Interviewer: A tyrosine sits in a loop at this site on the Octopus vulgaris protein E3 ubiquitin-protein ligase MIB2-like isoform X3.

The target sequence, possibly a single domain, is: MFISVRPKVEDKASQTEAQPLDILTLEVKHLHRVSKKLAGKWQQLGRELEITQDDLEIIKIDHSYSVMEQGFQMLLKWFRGCDPAKRTPQTLKEALDETECYTAAECLLSDFS

The starting 75-residue minibinder is: NIILILIIITKIIMKILEKYMHYLDDLYYKRQEEKEEKNKEEENKEFEEYLAKKEKASAFYRFFLRIEIILLLLA

Structure prediction before any mutation:
């Protein structure tokens, strides 16, 4: 008897779920879970996240015992050093997609759904 | 000589730390594979404890790595 005139049709999830990824809070546990899915691509991802090659080499030497730990330490370096406005799941998701880390990108999204 | 002995001791310590960190990883991942109904707060506490132990061991490993490099340069 009123206001069914316009069904509300909004598609906010072109690549996000219920909440925008650019305002959600990224935490260290999300980085740890993503690092499990990076394998050897962690250096490519680090370059996309603007970590210097020198820093990538230091991380590789400091954590030579584990490739997964190398990736985690790279993500931590990015997380601690990046602009707070860019410290979001969306920024990480875009970098993962650009480097073709699709399994890690799916893992990241599942943590926010 | 004394320097060579110190290099050997340093390598042994680093290997022990490496094995300890792998043990922490195995323990944490094994618990993740077990299906348990845990609230979010308990999961976060387990992660923080695991991470704190790993970070401390990693700091010691990196310290002894630099000691080893110095000792090798002296040798």
């Amino acid at each position: 008897m009123f206001i069914s005139v316009r069904p509300k049709v909004e598609d906010k999830a072109s690549q996000t779920e219920a909440q925008p990824l650019d305002i959600l809070t990224l935490e260290v546990k999300h980085l740890h879970r993503v690092s499990k899915k990076l394998a050897g691509k962690w250096q490519q991802l680090g370059r996309e996240l603007e970590i210097t090659q020198d820093d990538l080499e230091i991380i590789k030497i400091d954590h030579s015992y584990s490739v997964m730990e190398q990736g985690f330490q790279m993500l931590l370096k990015w997380f601690r050093g990046c602009d707070p406005a860019k410290r979001t799941p969306q920024t990480l998701k875009e970098a993962l997609d650009e480097t073709e880390c699709y399994t890690a990108a799916e893992c990241l999204l599942s943590d926010f759904s | 000589n004394i320097i060579l002995i110190l290099i050997i001791i340093t390598k042994i310590i680093m290997k022990i730390l490496e094995k300890y960190m792998h043990y922490l990883d195995d323990l944490y991942y094994k618990r993740q594979e077990e299906k348990e109904e845990k609230n979010k707060e308990e999961e976060n506490k387990e992660f923080e404890e695991y991470l704190a132990k790993k970070e401390k061991a990693s700091a010691f490993y990196r310290f002894f790595l630099r000691i080893e490099i110095i000792l090798l340069l002296l040798a």

How do they meet?

Designer: That tyrosine, target Tyr65, lies against Glu18 and Met21 of the binder's first helix and Tyr61 of its second. The second helix also meets the target's acidic Asp62 and Glu69, and a helical patch of Val28, Lys29 and His32. Every structure and binding effect here is computed, not measured.

Interviewer: Should the binder swap S58D go into affinity maturation?

Designer: No, it is predicted to undermine binding. Ser58, in the second helix, only grazes target His63 and Tyr65, while aspartate hydrogen-bonds to both. Those bonds may not repay the cost of drawing a charge out of water. Serine stays.

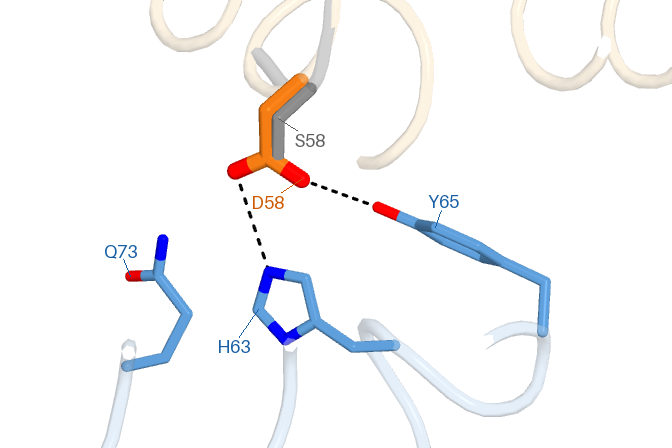
S58D beside target His63, Tyr65 and Gln73, with the old side chain gray, the new one orange and target residues blue. Here and below, any dashes link polar atoms that lie close in one sampled model; some don't hold up in repeat predictions, and the text doesn't count them.

Interviewer: Does T10V enhance binding?

Designer: Yes, in the prediction. Neither threonine nor valine at this first-helix position keeps a contact with the target, so the interface doesn't explain the gain. T10V joins the baseline, the best design so far, on which each new round builds.

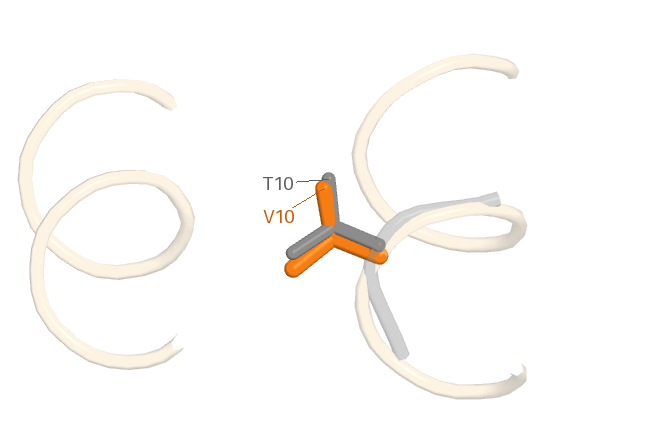
T10V, with no target residue near enough to draw.

Interviewer: Does Y50F improve recognition of the target?

Designer: No, modelled recognition worsens. Tyr50, in the binder's second helix, rests against target His32 and hydrogen-bonds to it. Phenylalanine keeps the packing but lacks the hydroxyl. Binder Tyr29 and Lys54 pick up hydrogen bonds to His32, apparently without compensating, and binder Asp25 ends up near the like-charged target Glu69. Tyr50 stays.

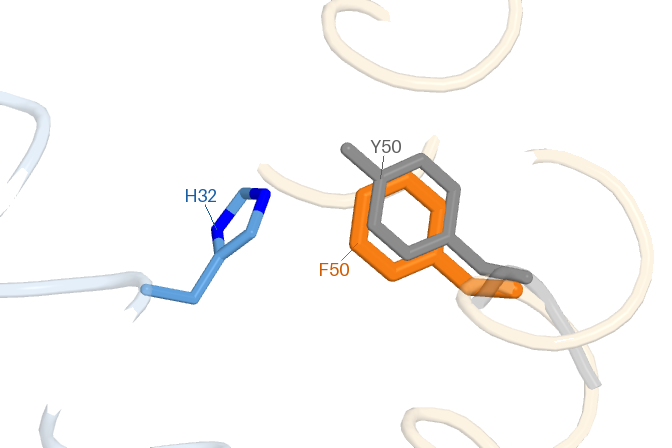
Y50F beside target His32.

Interviewer: If E18Q+K30N+E55F were built, would it beat the baseline?

Designer: Probably not; it is expected to fall far short. In the baseline, binder Glu18 lies against target Tyr65, binder Glu55 forms a salt bridge with target Arg80, and binder Lys30 has no lasting partner. The variant can't be placed reliably on the target, so its contacts are unknown and no single swap takes the blame.

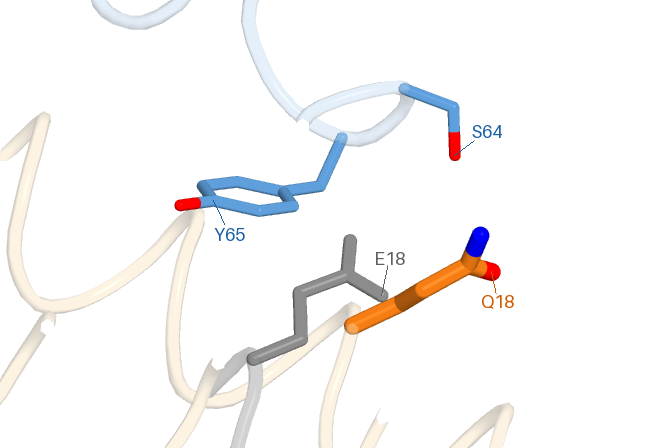
E18Q beside target Ser64 and Tyr65.

Interviewer: Is it fair to say Y61W outperforms the baseline?

Designer: No, it is predicted to underperform. Tryptophan keeps the contact with target Tyr65, and its larger ring reaches target Asp62. Binder Ser58 gains a hydrogen bond to Tyr65, but binder Glu55 loses its bridge to target Arg80. The trade seems unfavorable here, and the baseline stands.

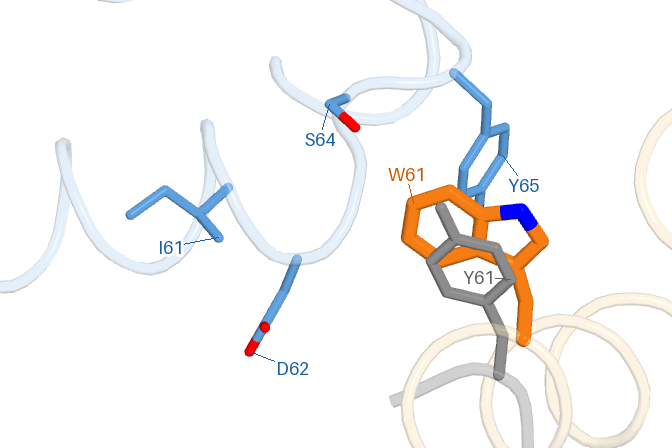
Y61W among target Ile61, Asp62, Ser64 and Tyr65.

Interviewer: Should I16K+K40E+Y61W be taken forward?

Designer: Yes, it is predicted to boost binding. Lys40, in the binder's second helix, sits near target Lys29, positive against positive, and glutamate turns that into a salt bridge. Binder position 16 has no stable contact either way, and Trp61 brings the same gains and loss as before. Since Y61W alone does worse, the charge reversal is a plausible cause, though it isn't separated from I16K. All three swaps enter the baseline.

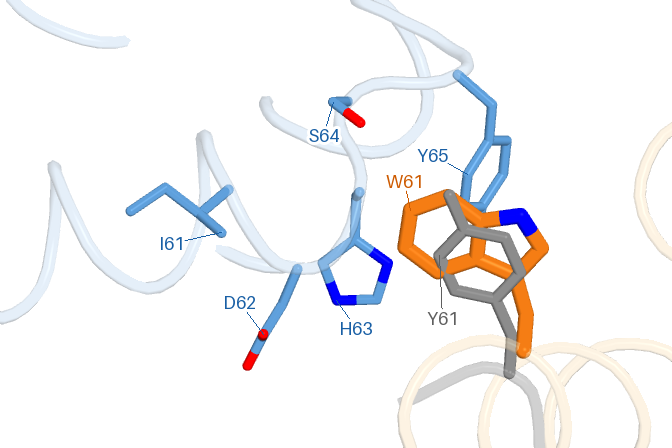
Y61W among target Ile61, Asp62, His63, Ser64 and Tyr65.

Interviewer: Does F47A+S58I+W61F enhance binding?

Designer: No, computed binding drops sharply. Along the binder's second helix, Phe47 covers target Val28, Lys29 and His32, Ser58 hydrogen-bonds to target Tyr65, and Trp61 leans on target Asp62 and Tyr65. The swaps remove a ring, remove a hydroxyl and shrink another ring. Any of that could hurt, but no trustworthy arrangement emerges to show the new contacts. None is kept.

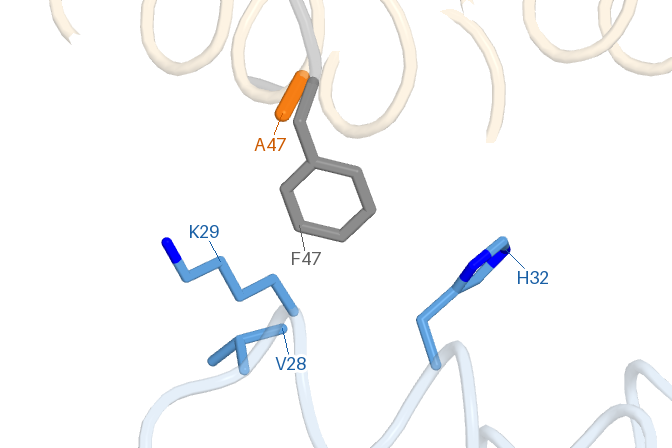
F47A laid onto the earlier design's pose, with target Val28, Lys29 and His32.

Interviewer: Does K45R confer better recognition?

Designer: No, predicted recognition is essentially unaffected. Both side chains are positive, and neither holds on to the target from this second-helix position. Lys45 remains.

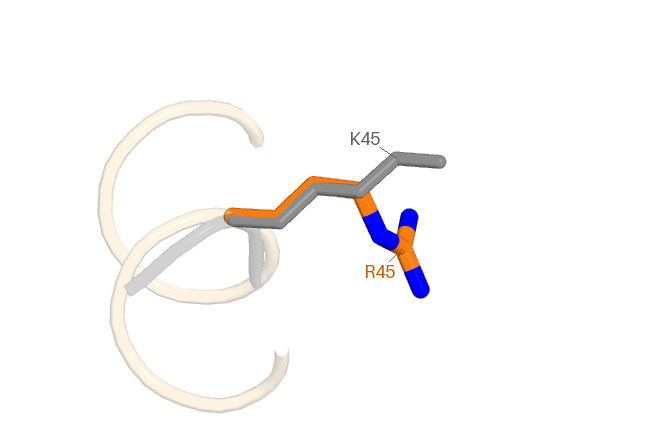
K45R, with no target residue within drawing range.

Interviewer: Would Y50F+E55R+R66T, once built, beat the baseline?

Designer: Probably not; the prediction puts it far behind. Binder Tyr50 gives up the hydroxyl that bonds to target His32, and binder Arg66 the charge that pairs with target Asp62. Binder Glu55, which only brushes target Gln73, turns positive. The variant has no dependable placement. Y50F hurts alone and may contribute, but the other swaps' shares are unknown. The baseline holds.

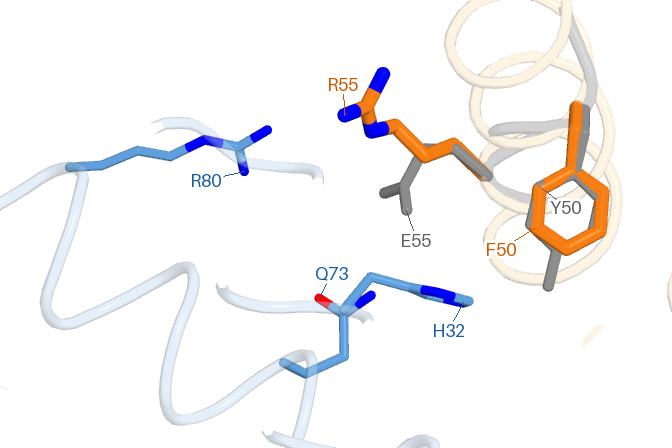
E55R and Y50F laid onto the earlier design's pose, with target His32, Gln73 and Arg80.

Interviewer: Is it accurate to say Y29D outperforms the baseline?

Designer: Yes, it is predicted to bind better. Tyr29, in the binder's first helix, lies against target His32 and Lys36. Aspartate exchanges that packing for a salt bridge with Lys36, which suggests that this lysine-bearing stretch of the target suits a complementary charge better than a ring at this position. Y29D is carried forward.

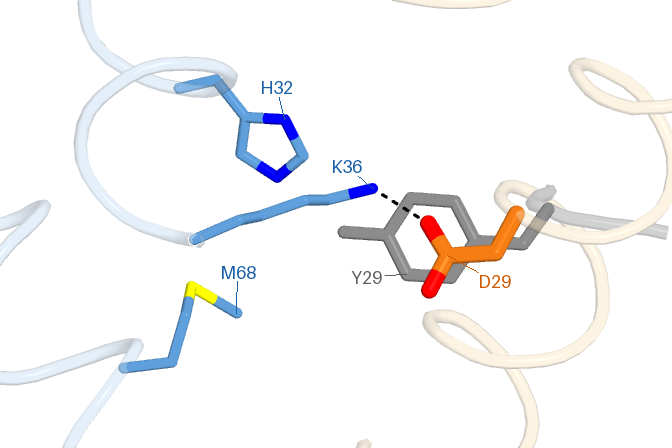
Y29D beside target His32, Lys36 and Met68.

Interviewer: Should D25N go into affinity maturation?

Designer: It's optional, as predicted binding barely moves. Asp25, in the first helix, skims target Met68. Neutral asparagine skims target His32 and Lys36 too, and binder Lys54 settles against target Glu69. These additions seem to count for little, so Asp25 stays.

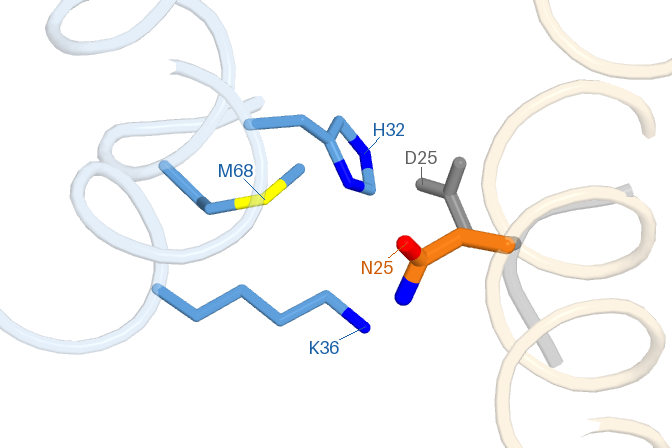
D25N beside target His32, Lys36 and Met68.

Interviewer: Does F47K+E55R+W61L enhance binding?

Designer: No, it greatly reduces predicted binding. A lysine replaces the binder ring covering target Val28, Lys29 and His32, an arginine replaces a glutamate just touching target Arg80, and a leucine replaces the ring on target Asp62 and Tyr65. Lost packing and repulsion between positive charges are plausible causes, but the modelled complex is too uncertain to tell. All three are dropped.

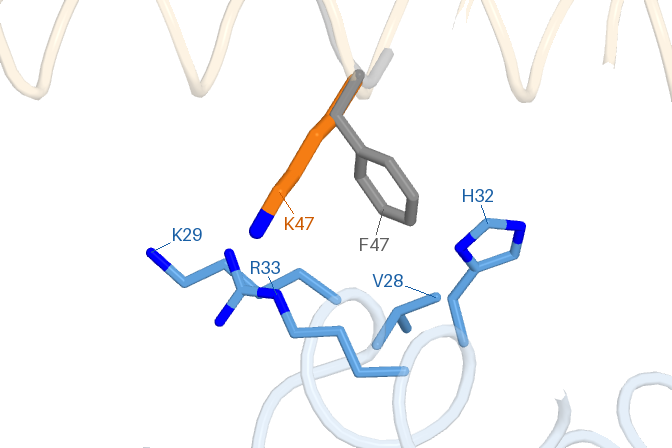
F47K laid onto the earlier design's pose, with target Val28, Lys29, His32 and Arg33.

Interviewer: Does N44K improve recognition?

Designer: No, modelled recognition is about the same. Asn44, in the second helix, hydrogen-bonds to target Lys29. Lysine finds no steady partner, and binder Glu40 loses its bridge to Lys29 as well, so neither link looks essential. If K40E helps, it may do so mainly by removing repulsion. Asn44 is retained.

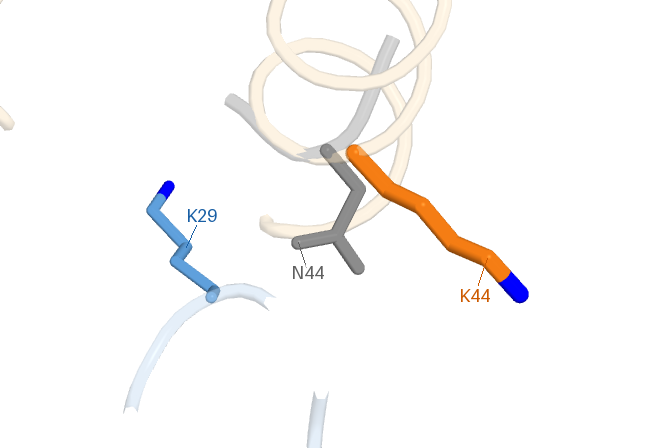
N44K beside target Lys29.

Interviewer: Assuming D25L+Y50H+S58L were made, would it beat the baseline?

Designer: Probably not; it is expected to trail badly. In the baseline, binder Asp25 grazes target Met68, while binder Tyr50 and Ser58 hydrogen-bond to target His32 and Tyr65 respectively. A leucine side chain can't form such bonds, and histidine has less reach than tyrosine. Without a credible fit to the target, I can't divide up the loss. Nothing carries over.

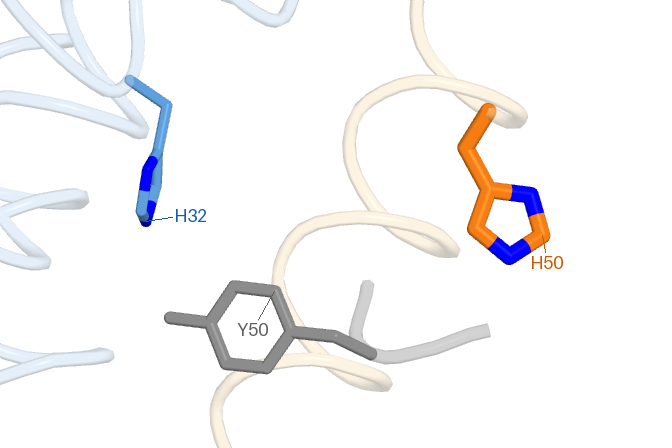
Y50H laid onto the earlier design's pose, with target His32.

Interviewer: Can we say F47T outperforms the baseline?

Designer: No, it is predicted to underperform by a wide margin. Binder Phe47 spans target Val28, Lys29 and His32, whereas the small threonine holds none of them. Binder Glu40 and Asn44 also lose target Lys29, binder Ser58 loses its bond to target Tyr65, and binder Asp25 comes near the acidic target Glu69. Binder Glu43 now pairs with Lys29 and binder Leu51 meets Val28, without rescuing the design. This single swap suggests that the ring helps seat the whole helix, and Phe47 stays.

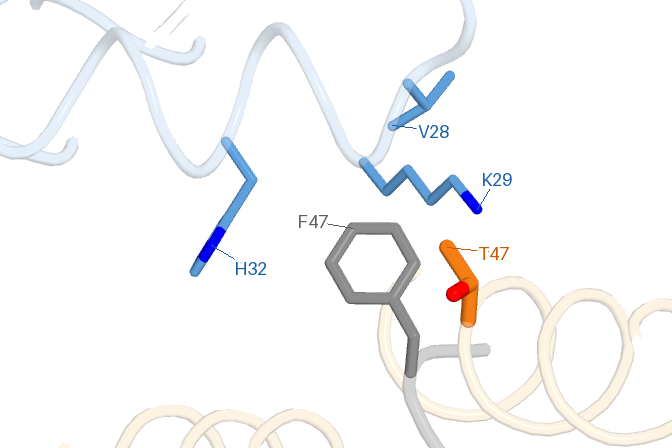
F47T beside target Val28, Lys29 and His32.

Interviewer: Should W61Y be taken forward?

Designer: It's optional; computed binding seems unaffected. Tyrosine keeps the packing against target Tyr65 and trades contact with target Asp62 for a hydrogen bond to target Ser64. Binder His22 now meets Tyr65, binder Ser58 loses its bond there, and binder Asp25 approaches target Glu69. Tryptophan stays in the baseline, though neither direct comparison gives it an edge over tyrosine.

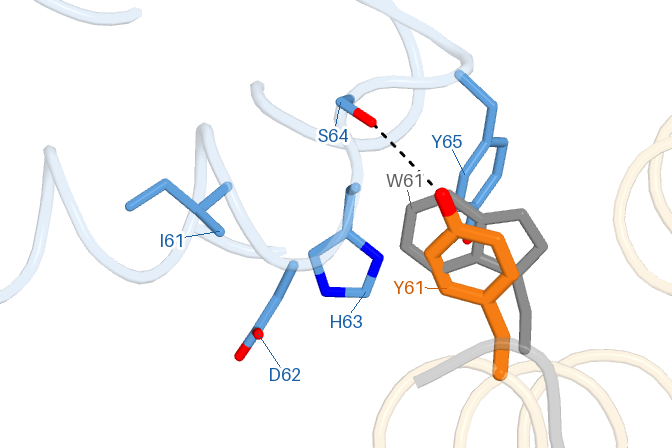
W61Y among target Ile61, Asp62, His63, Ser64 and Tyr65.

Interviewer: Does E43K enhance binding?

Designer: No, predicted binding is much the same. Neither residue at this second-helix position engages the target consistently, which may be why reversing the charge is tolerated. Glu43 remains.

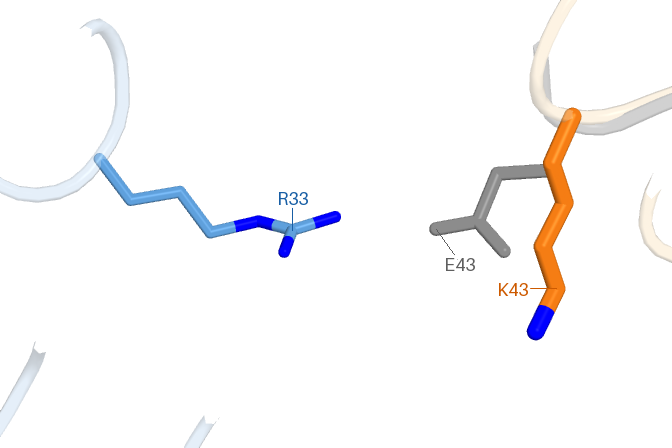
E43K near target Arg33.

Interviewer: Does E55D confer improved recognition?

Designer: No, recognition is expected to stay level. Glu55, in the second helix, only brushes target Arg80 in this baseline, and the shorter aspartate falls out of contact. There seems to be little to lose, and Glu55 stays.

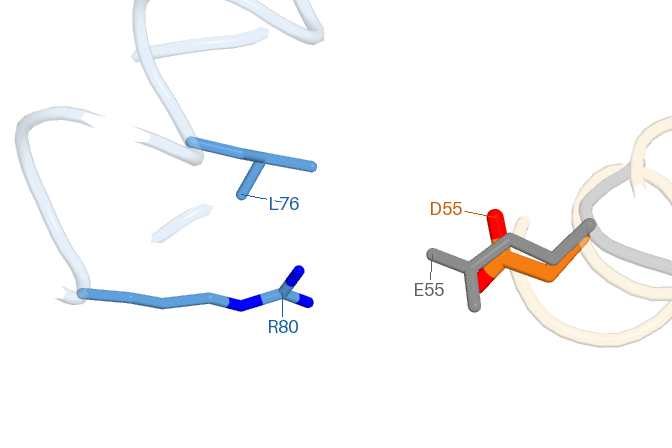
E55D near target Leu76 and Arg80.

Interviewer: Which design is best overall?

Designer: The one carrying T10V+I16K+Y29D+K40E+Y61W. It is predicted to bind far better than the start, with a confidently modelled interface.

Its sequence is: NIILILIIIVKIIMKKLEKYMHYLDDLYDKRQEEKEEKNEEEENKEFEEYLAKKEKASAFWRFFLRIEIILLLLA

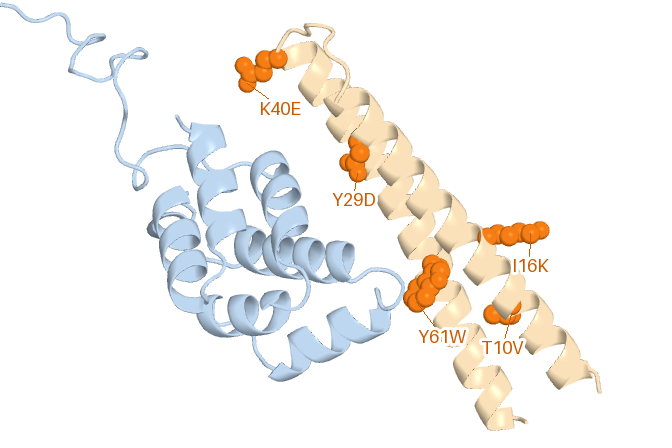
The whole final complex, with the target pale blue, the binder pale orange and side chains that differ from the start as orange spheres.

Interviewer: So what does this target want from a binder?

Designer: The predictions favor a large hydrophobic ring at binder position 47, over target Val28, Lys29 and His32, and a tyrosine at 50, with its hydroxyl bonded to His32. They also favor acids facing the target's lysines: Asp29 opposite target Lys36 and, less certainly, Glu40 opposite target Lys29. Around target Tyr65, they prefer serine to aspartate at binder position 58, and accept tyrosine or tryptophan at 61 in the final design. Valine at binder position 10 is predicted to help, for reasons the contacts don't reveal.

Other modelled contacts persist without being tested singly. Binder Glu18 and Met21 meet target Tyr65, binder Leu51 and Leu65 meet the hydrophobic target Phe72 and Ile61, and binder Lys54 and Arg66 pair with target Glu69 and Asp62.

The predictions argue against a small side chain at binder position 47, losing the hydroxyl at 50, and an aspartate at 58. They also counsel against stripping several established contacts at once, or assuming that an extra hydrogen bond will improve predicted binding.